A phenylalanine on a strand of the Enterococcus penicillinase repressor offers a binder an aromatic ring to gather around. The starting design, a 72-residue minibinder, meets it with side chains from its first and fourth helices.

Target sequence: MRSLTRKELEILSVFWKNPTKELYVKDVIQSATKLNKNTVPVVIKKLADEGFLKPSSVQKVGKTFAQYYLANVSEDEYIASQFSRKGRQNLFAAFIQKDAKKEELEDLAELLQKKLEQLNEE

Starting binder: MSLEEKILEKLNEIQKNFPSFVADVGPGDQYDIDSAIDKIKKIIKTSKDKNEKEKAKELLELFEAYKKELEQ

A model of the two together, with the target as the first chain:
Amino acid sequence: MRSLTRKELEILSVFWKNPTKELYVKDVIQSATKLNKNTVPVVIKKLADEGFLKPSSVQKVGKTFAQYYLANVSEDEYIASQFSRKGRQNLFAAFIQKDAKKEELEDLAELLQKKLEQLNEE
Amino acid sequence: MSLEEKILEKLNEIQKNFPSFVADVGPGDQYDIDSAIDKIKKIIKTSKDKNEKEKAKELLELFEAYKKELEQ
């Protein structure tokens, strides 16, 4: 998953604030007040074409019609994708060694056991 | 059903198979109806997909009727 520009992150962050709410271009312009209003429609289309946003419905707005969108990639999915495999392994190891509570470790051990069993059956 | 409801239903139908069509016609900016009609006509002229052209022609008829309704 590619790294997003500052403008792209500002727009996608508007969607991440309320991930179940459909938004159209003017909702985003009103929330992302630091962006040029002419830039927002272009970036929304690009994010939708690349799969970061998805079209959800077409609705009437005044005397015209508007495409509404939802986030197609969560904030957590995006952030996780920006780490290398080694970086994710290091972060996970640090969580295990320094932060994880006993219950969390027990849950993780069960998941690991199930996955290893799956791989041995292949 | 009203022309507005027919247009809305047609746009949502087209979105399922031709998402670029809907984004090009009504991107959510403030378009006037004349701008939307011009974009639909361009799709009719340039599209290589027979089904897309057929849907665009159906939508054009709806938008032109809607324009006349608003002018009254």

All structures and outcomes here are computed, with binding predicted from how a model scores the interface, not measured.

Binder Ile7, Leu8, Leu11, Phe63 and Tyr66 surround that ring, target Phe65. Each mutant is built on the best design so far, called the reference, and compared with it. Replacements carry forward only when a mutant becomes the new reference.

## Mutant 1: position 15

What does p.Gln15Lys do in the binder's first helix?

Result: Predicted binding is reduced. Gln15 hydrogen-bonds to target Gln67, and lysine may be a poor stand-in for its amide in this setting. The mutant has no reliable pose.

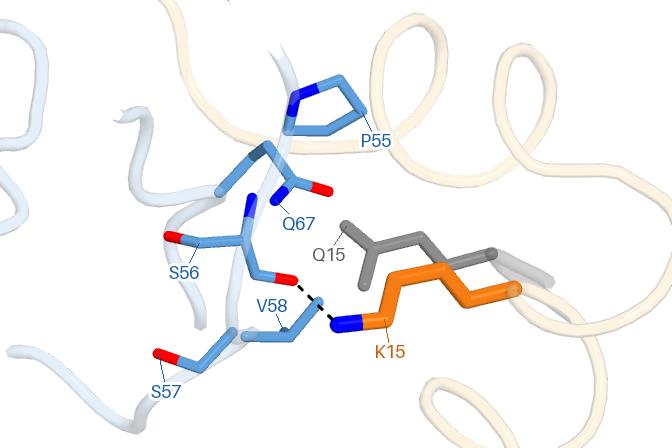
The p.Gln15Lys site, with the old side chain gray, the new one orange, and target residues including Ser56, Val58 and Gln67 blue. In every panel, a dashed line is a polar contact in that particular model; some don't hold up in repeat predictions, and the text doesn't count them.

## Mutant 2: position 8

How does p.Leu8Tyr fare in the same helix?

Result: It scores below the reference. Leu8 nestles against target Val58, Gln59 and Phe65, where a bulky phenol may not fit. The model cannot place this mutant with confidence.

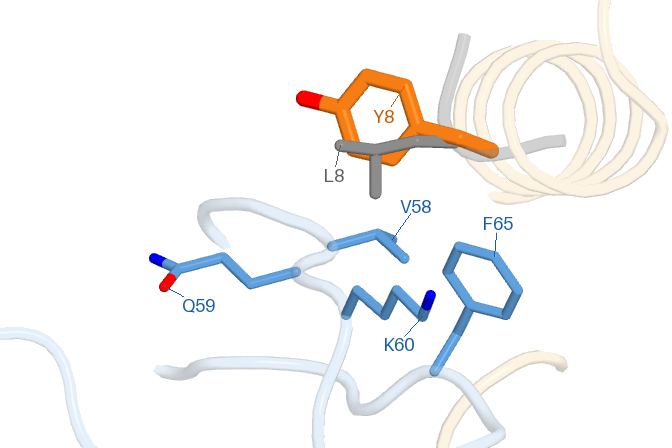
The p.Leu8Tyr site with target Val58, Gln59, Lys60 and Phe65.

## Mutant 3: position 30

Does p.Gln30Tyr, in a binder loop, make a difference?

Result: Predicted binding is essentially unchanged. Gln30 only grazes target Lys26, so there seems little to lose, and the tyrosine's placement is uncertain.

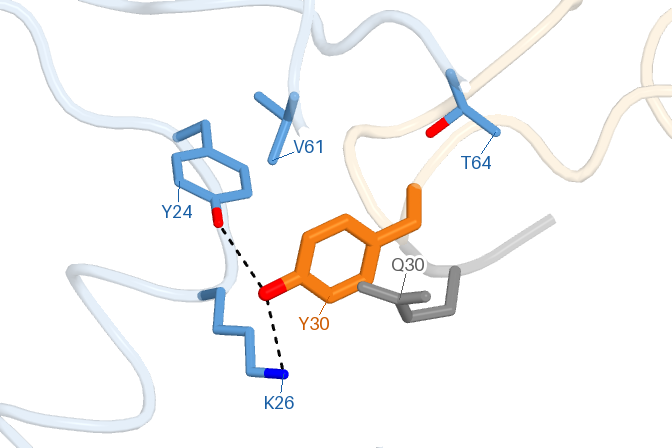
The p.Gln30Tyr site with target Tyr24, Lys26, Val61 and Thr64.

## Mutant 4: positions 7, 26 and 66

What comes of p.Ile7Trp + p.Gly26Asn + p.Tyr66Arg?

Result: The combination is expected to hurt. Binder Ile7 and Tyr66 lean on target Phe65, while loop residue Gly26 has no lasting contact. Extra bulk and charge may disturb the ring's surroundings, but no dependable pose emerges and no single replacement can be blamed.

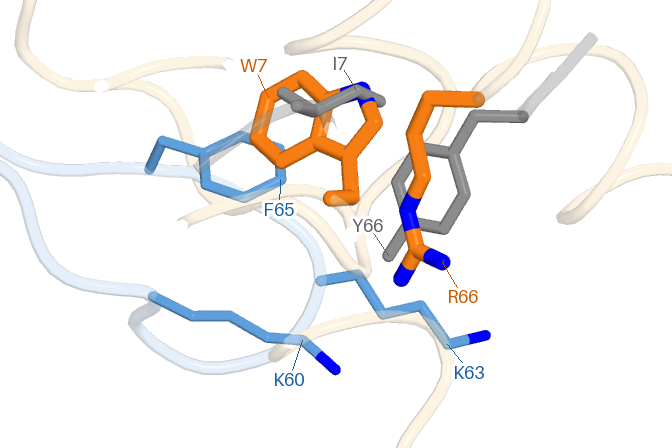
The replacements p.Ile7Trp + p.Tyr66Arg laid onto the reference pose, with target Lys60, Lys63 and Phe65.

## Mutant 5: position 63

What happens with p.Phe63Leu in the fourth helix?

Result: It scores about level with the reference. The smaller leucine loses contact with target Phe65, while binder Val22 settles against target Val58, perhaps compensating.

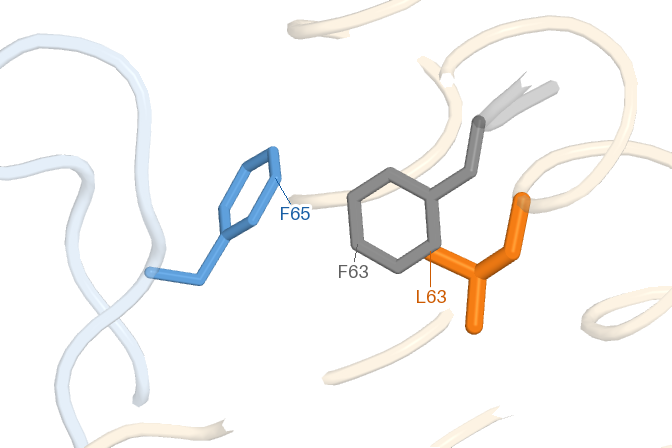
The p.Phe63Leu site with target Phe65.

## Mutant 6: position 15

How does the nonpolar replacement p.Gln15Leu compare?

Result: Predicted binding stays about the same. The pose shifts, and leucine rests on target Pro55 and Ser57. That packing may offset the lost hydrogen bond to target Gln67.

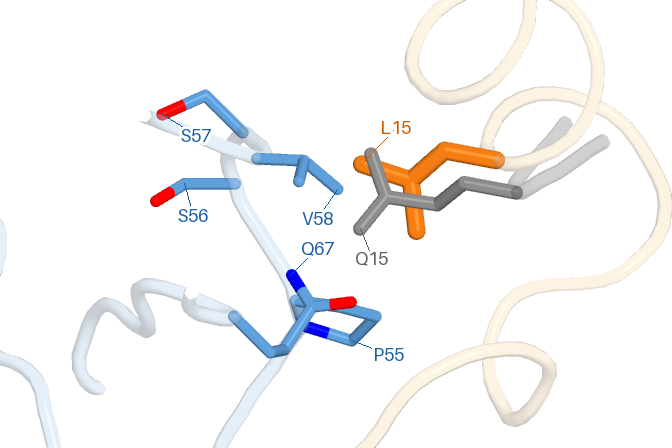
The p.Gln15Leu site with target Pro55, Ser57 and Gln67.

## Mutant 7: position 22

What does p.Val22Leu do in the second helix?

Result: The score hardly moves. Val22 only brushes target Val58 and Gln67, and the longer leucine yields no trustworthy pose to show any closer packing.

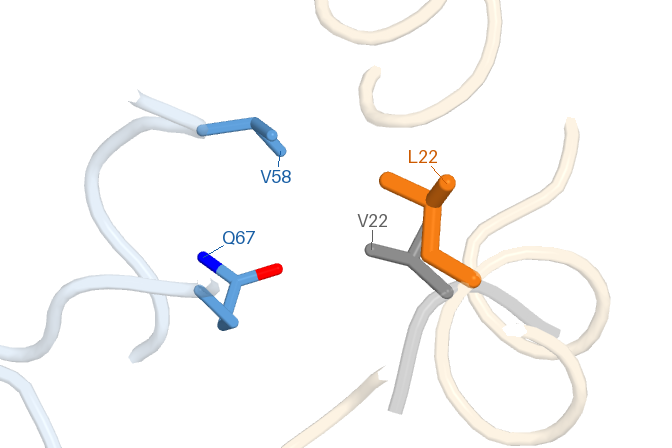
The p.Val22Leu site with target Val58 and Gln67.

## Mutant 8: position 15

What about a shorter polar side chain, p.Gln15Thr?

Result: Predicted binding is about unchanged. Threonine keeps the hydrogen bond to target Gln67 and lies against it and target Val58, apparently covering glutamine's role. Binder Val22 also gains packing against target Gln67.

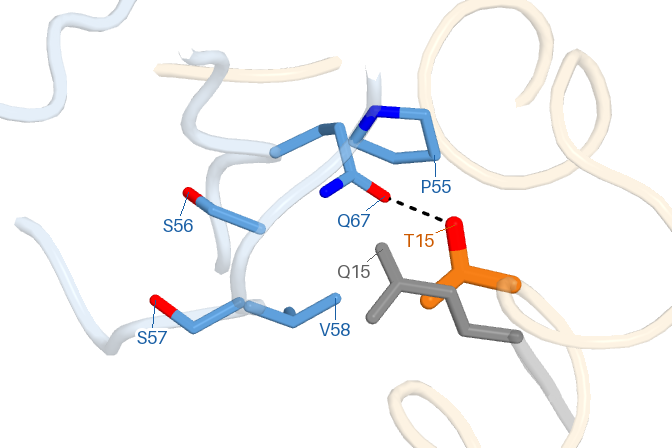
The p.Gln15Thr site with target Val58 and Gln67.

## Mutant 9: position 8

How does the interface respond to p.Leu8Phe?

Result: The replacement is predicted to destabilize the complex. Leucine's fit against target Val58, Gln59 and Phe65 gives way to an uncertain pose. Phenylalanine is hydrophobic too, which suggests that shape matters here.

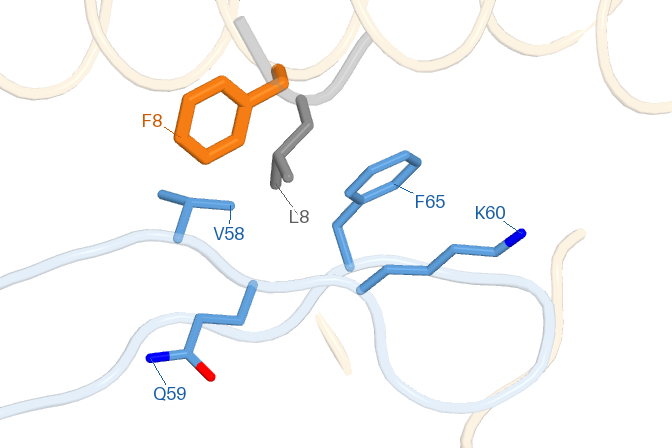
The p.Leu8Phe site with target Val58, Gln59, Lys60 and Phe65.

## Mutant 10: positions 23, 30 and 32

What follows from p.Ala23Gly + p.Gln30Tyr + p.Asp32Ser, in the second helix and the next loop?

Result: Predicted binding is improved, and this becomes the reference. Gly23 only skims target Lys45, Gln67 and Tyr69, and neither Tyr30 nor Ser32 holds a contact. Binder Val22 now presses on target Val58 and Gln67, so the benefit may be indirect. The tyrosine alone is neutral in mutant 3, and no individual replacement can take the credit.

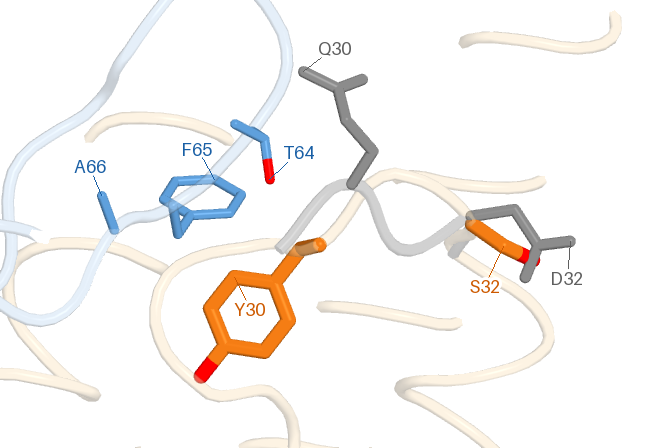
The p.Gln30Tyr + p.Asp32Ser sites, with the old binder laid onto the new pose beside target Thr64, Phe65 and Ala66.

## Mutant 11: position 15

What is the effect of p.Gln15Gly?

Result: Predicted binding is sharply reduced. In this reference, Gln15 touches target Pro55 and hydrogen-bonds to target Gln67 and the Ser56 backbone. Glycine has no side chain to do this and may also loosen the helix. The pose is unresolved.

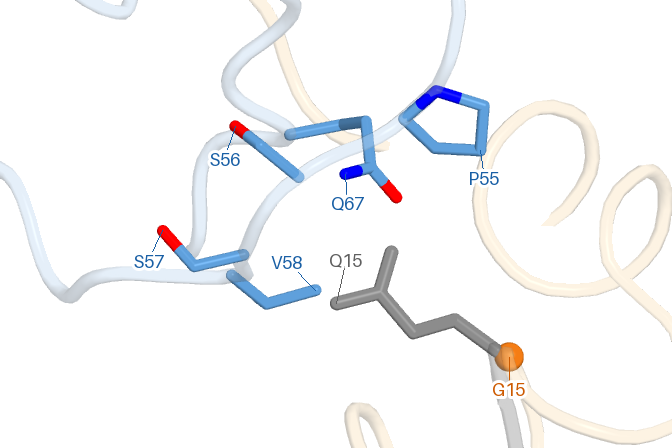
The p.Gln15Gly site with target Pro55, Ser56 and Gln67.

## Mutant 12: positions 8, 23 and 63

Where does p.Leu8His + p.Gly23Ile + p.Phe63Tyr land?

Result: It falls far below the reference in score, with no reliable pose. Binder Leu8 and Phe63, both against target Phe65, become more polar, and isoleucine adds bulk near target Lys45, Gln67 and Tyr69. Any of these could contribute.

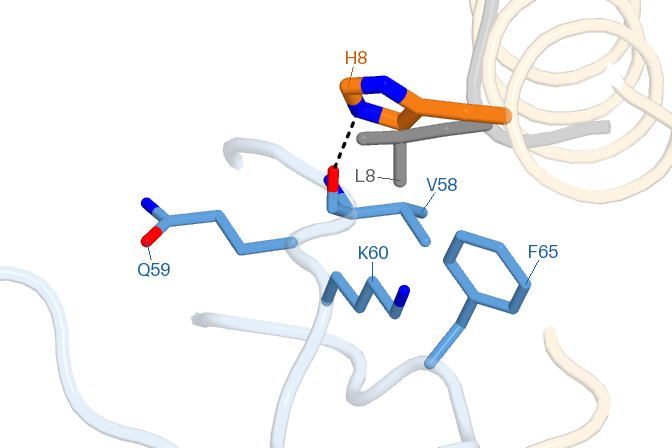
The p.Leu8His site with target Val58, Gln59, Lys60 and Phe65.

## Mutant 13: positions 12, 63 and 66

How does p.Asn12Glu + p.Phe63His + p.Tyr66Ser perform?

Result: It is far inferior by the score. Binder Asn12 hydrogen-bonds to the backbone of target Val58, while binder Phe63 and Tyr66 flank target Phe65. Removing an amide and thinning the aromatic cover could both matter, but the effects cannot be separated and the pose is uncertain.

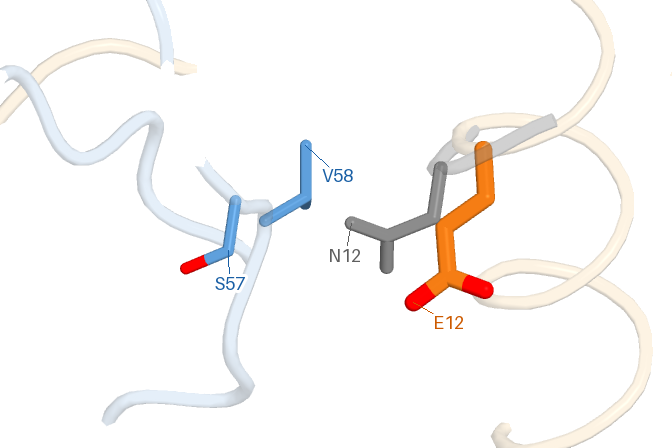
The p.Asn12Glu site with target Ser57 and Val58.

## Mutant 14: position 15

What does p.Gln15Arg bring?

Result: It is expected to hurt badly. Arginine's large charged head may not fit where glutamine meets target Pro55, Ser56 and Gln67, though the model offers no firm pose to check.

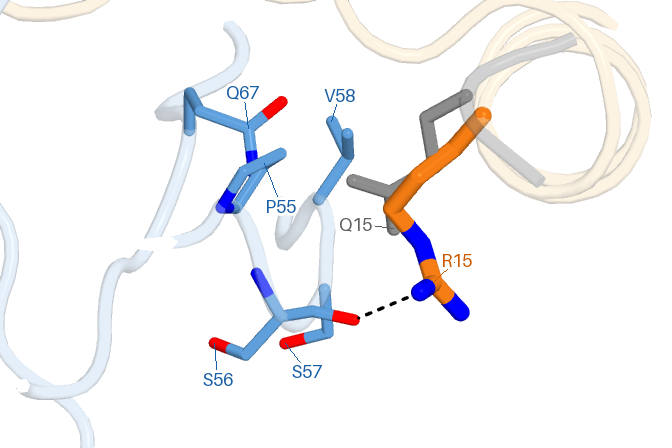
The p.Gln15Arg site with target Pro55, Ser56 and Gln67.

## Mutant 15: position 8

How does an acidic replacement, p.Leu8Glu, fare?

Result: Predicted binding is greatly reduced, and the binder's placement becomes doubtful. Burying a charge where leucine meets target Val58 and Phe65 is probably costly.

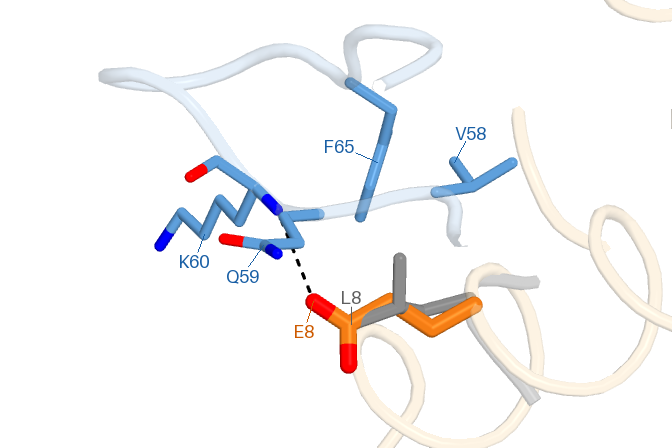
The p.Leu8Glu site with target Val58, Gln59, Lys60 and Phe65.

## Mutant 16: position 26

What does p.Gly26Ala do in the loop after the second helix?

Result: It is predicted to stabilize the complex and is carried forward. Where glycine has no lasting contact, alanine tucks against target Phe65 and Ala66 and forms a backbone-to-backbone hydrogen bond with target Gln67. Its methyl group may both fill space and steady the loop along the strand.

Binder Ser20 gains a hydrogen bond to target Lys45, and binder Asp29 a backbone hydrogen bond to target Thr64. Binder Gln15 loses its bond to the target's Ser56 backbone.

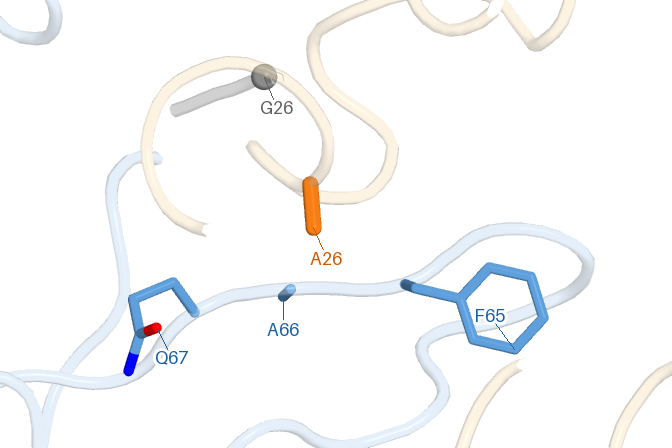
The p.Gly26Ala site with target Phe65, Ala66 and Gln67.

## Mutant 17: position 15

How does p.Gln15Lys behave on the current reference?

Result: It is superior by the score and becomes the reference. Glutamine's contacts with target Pro55 and Gln67 go, while lysine stays against target Val58 and hydrogen-bonds to the target's Ser56 backbone. Binder Asn12 lets go of target Val58, and binder Pro19 of target Pro55.

The same replacement lowers the score in mutant 1. The intervening changes may position the binder so that lysine's amine can reach a backbone carbonyl.

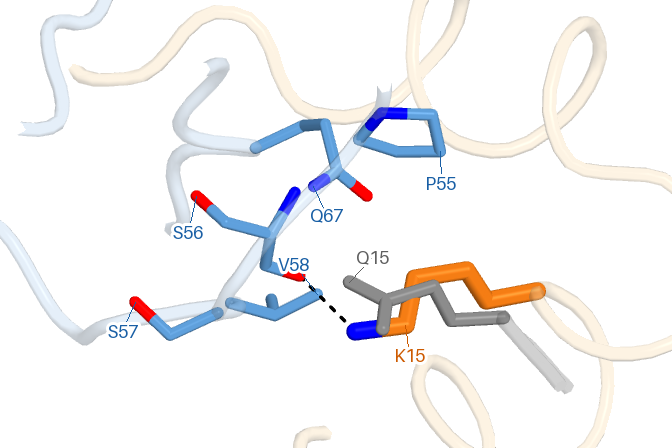
The p.Gln15Lys site with target Pro55, Ser56, Val58 and Gln67.

## Mutant 18: position 10

What happens with p.Lys10Leu in the first helix?

Result: Predicted binding is severely reduced, and no convincing pose remains. Lys10 has no persistent contact with the target, so the contacts do not explain this.

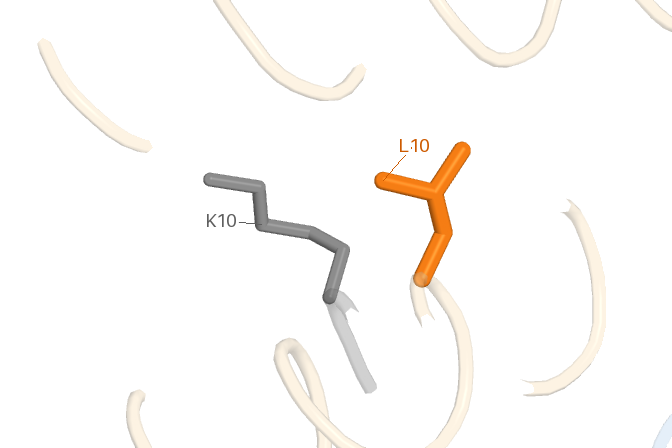
The p.Lys10Leu replacement laid onto the reference pose, with no target residue near enough to draw.

## The best design

Mutant 17 is the best overall and scores far above the start, carrying p.Gln15Lys + p.Ala23Gly + p.Gly26Ala + p.Gln30Tyr + p.Asp32Ser.

Final binder: MSLEEKILEKLNEIKKNFPSFVGDVAPGDYYSIDSAIDKIKKIIKTSKDKNEKEKAKELLELFEAYKKELEQ

In its confidently modelled interface, the loop is closely engaged. Binder Gly28 pairs backbones with target Phe65, and binder Asp29 forms a salt bridge with target Lys26. Binder Tyr30 now lies against target Val25, Ile29 and Pro41 and hydrogen-bonds to target Asn38.

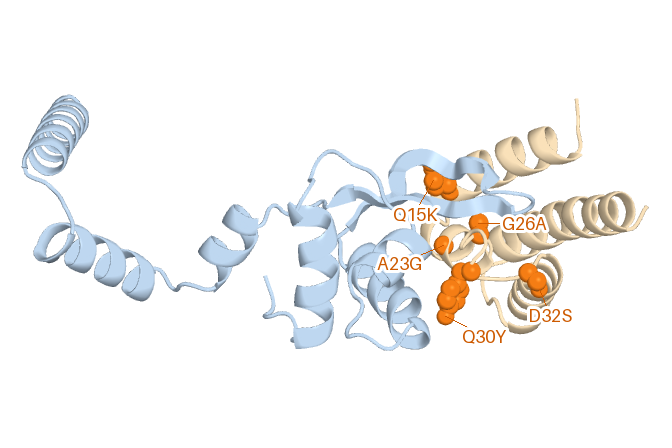
The whole final complex, with the target pale blue, the binder pale orange and side chains that differ from the start as orange spheres.

## What this target wants

The predictions favor hydrophobic cover over target Phe65 and Val58, supplied by binder Ile7, Leu8 and Leu11 with support from Phe63 and Tyr66. Position 8 prefers leucine to the aromatic and acidic alternatives tried, while position 63 tolerates leucine in the starting design.

They also favor a binder loop that bonds to the target strand's backbone, with alanine rather than glycine at position 26. Around it, acidic binder residues Glu4, Asp24 and Asp29 pair with target Lys60, Lys45 and Lys26, although no mutant tests them.

Binder position 15 depends on context: glutamine, threonine and leucine score alike at first, and lysine helps only in the design with the remodelled loop. The predictions argue against glycine or arginine there, against leucine in place of Lys10, and against combinations that put polar or charged groups into the cluster around target Phe65.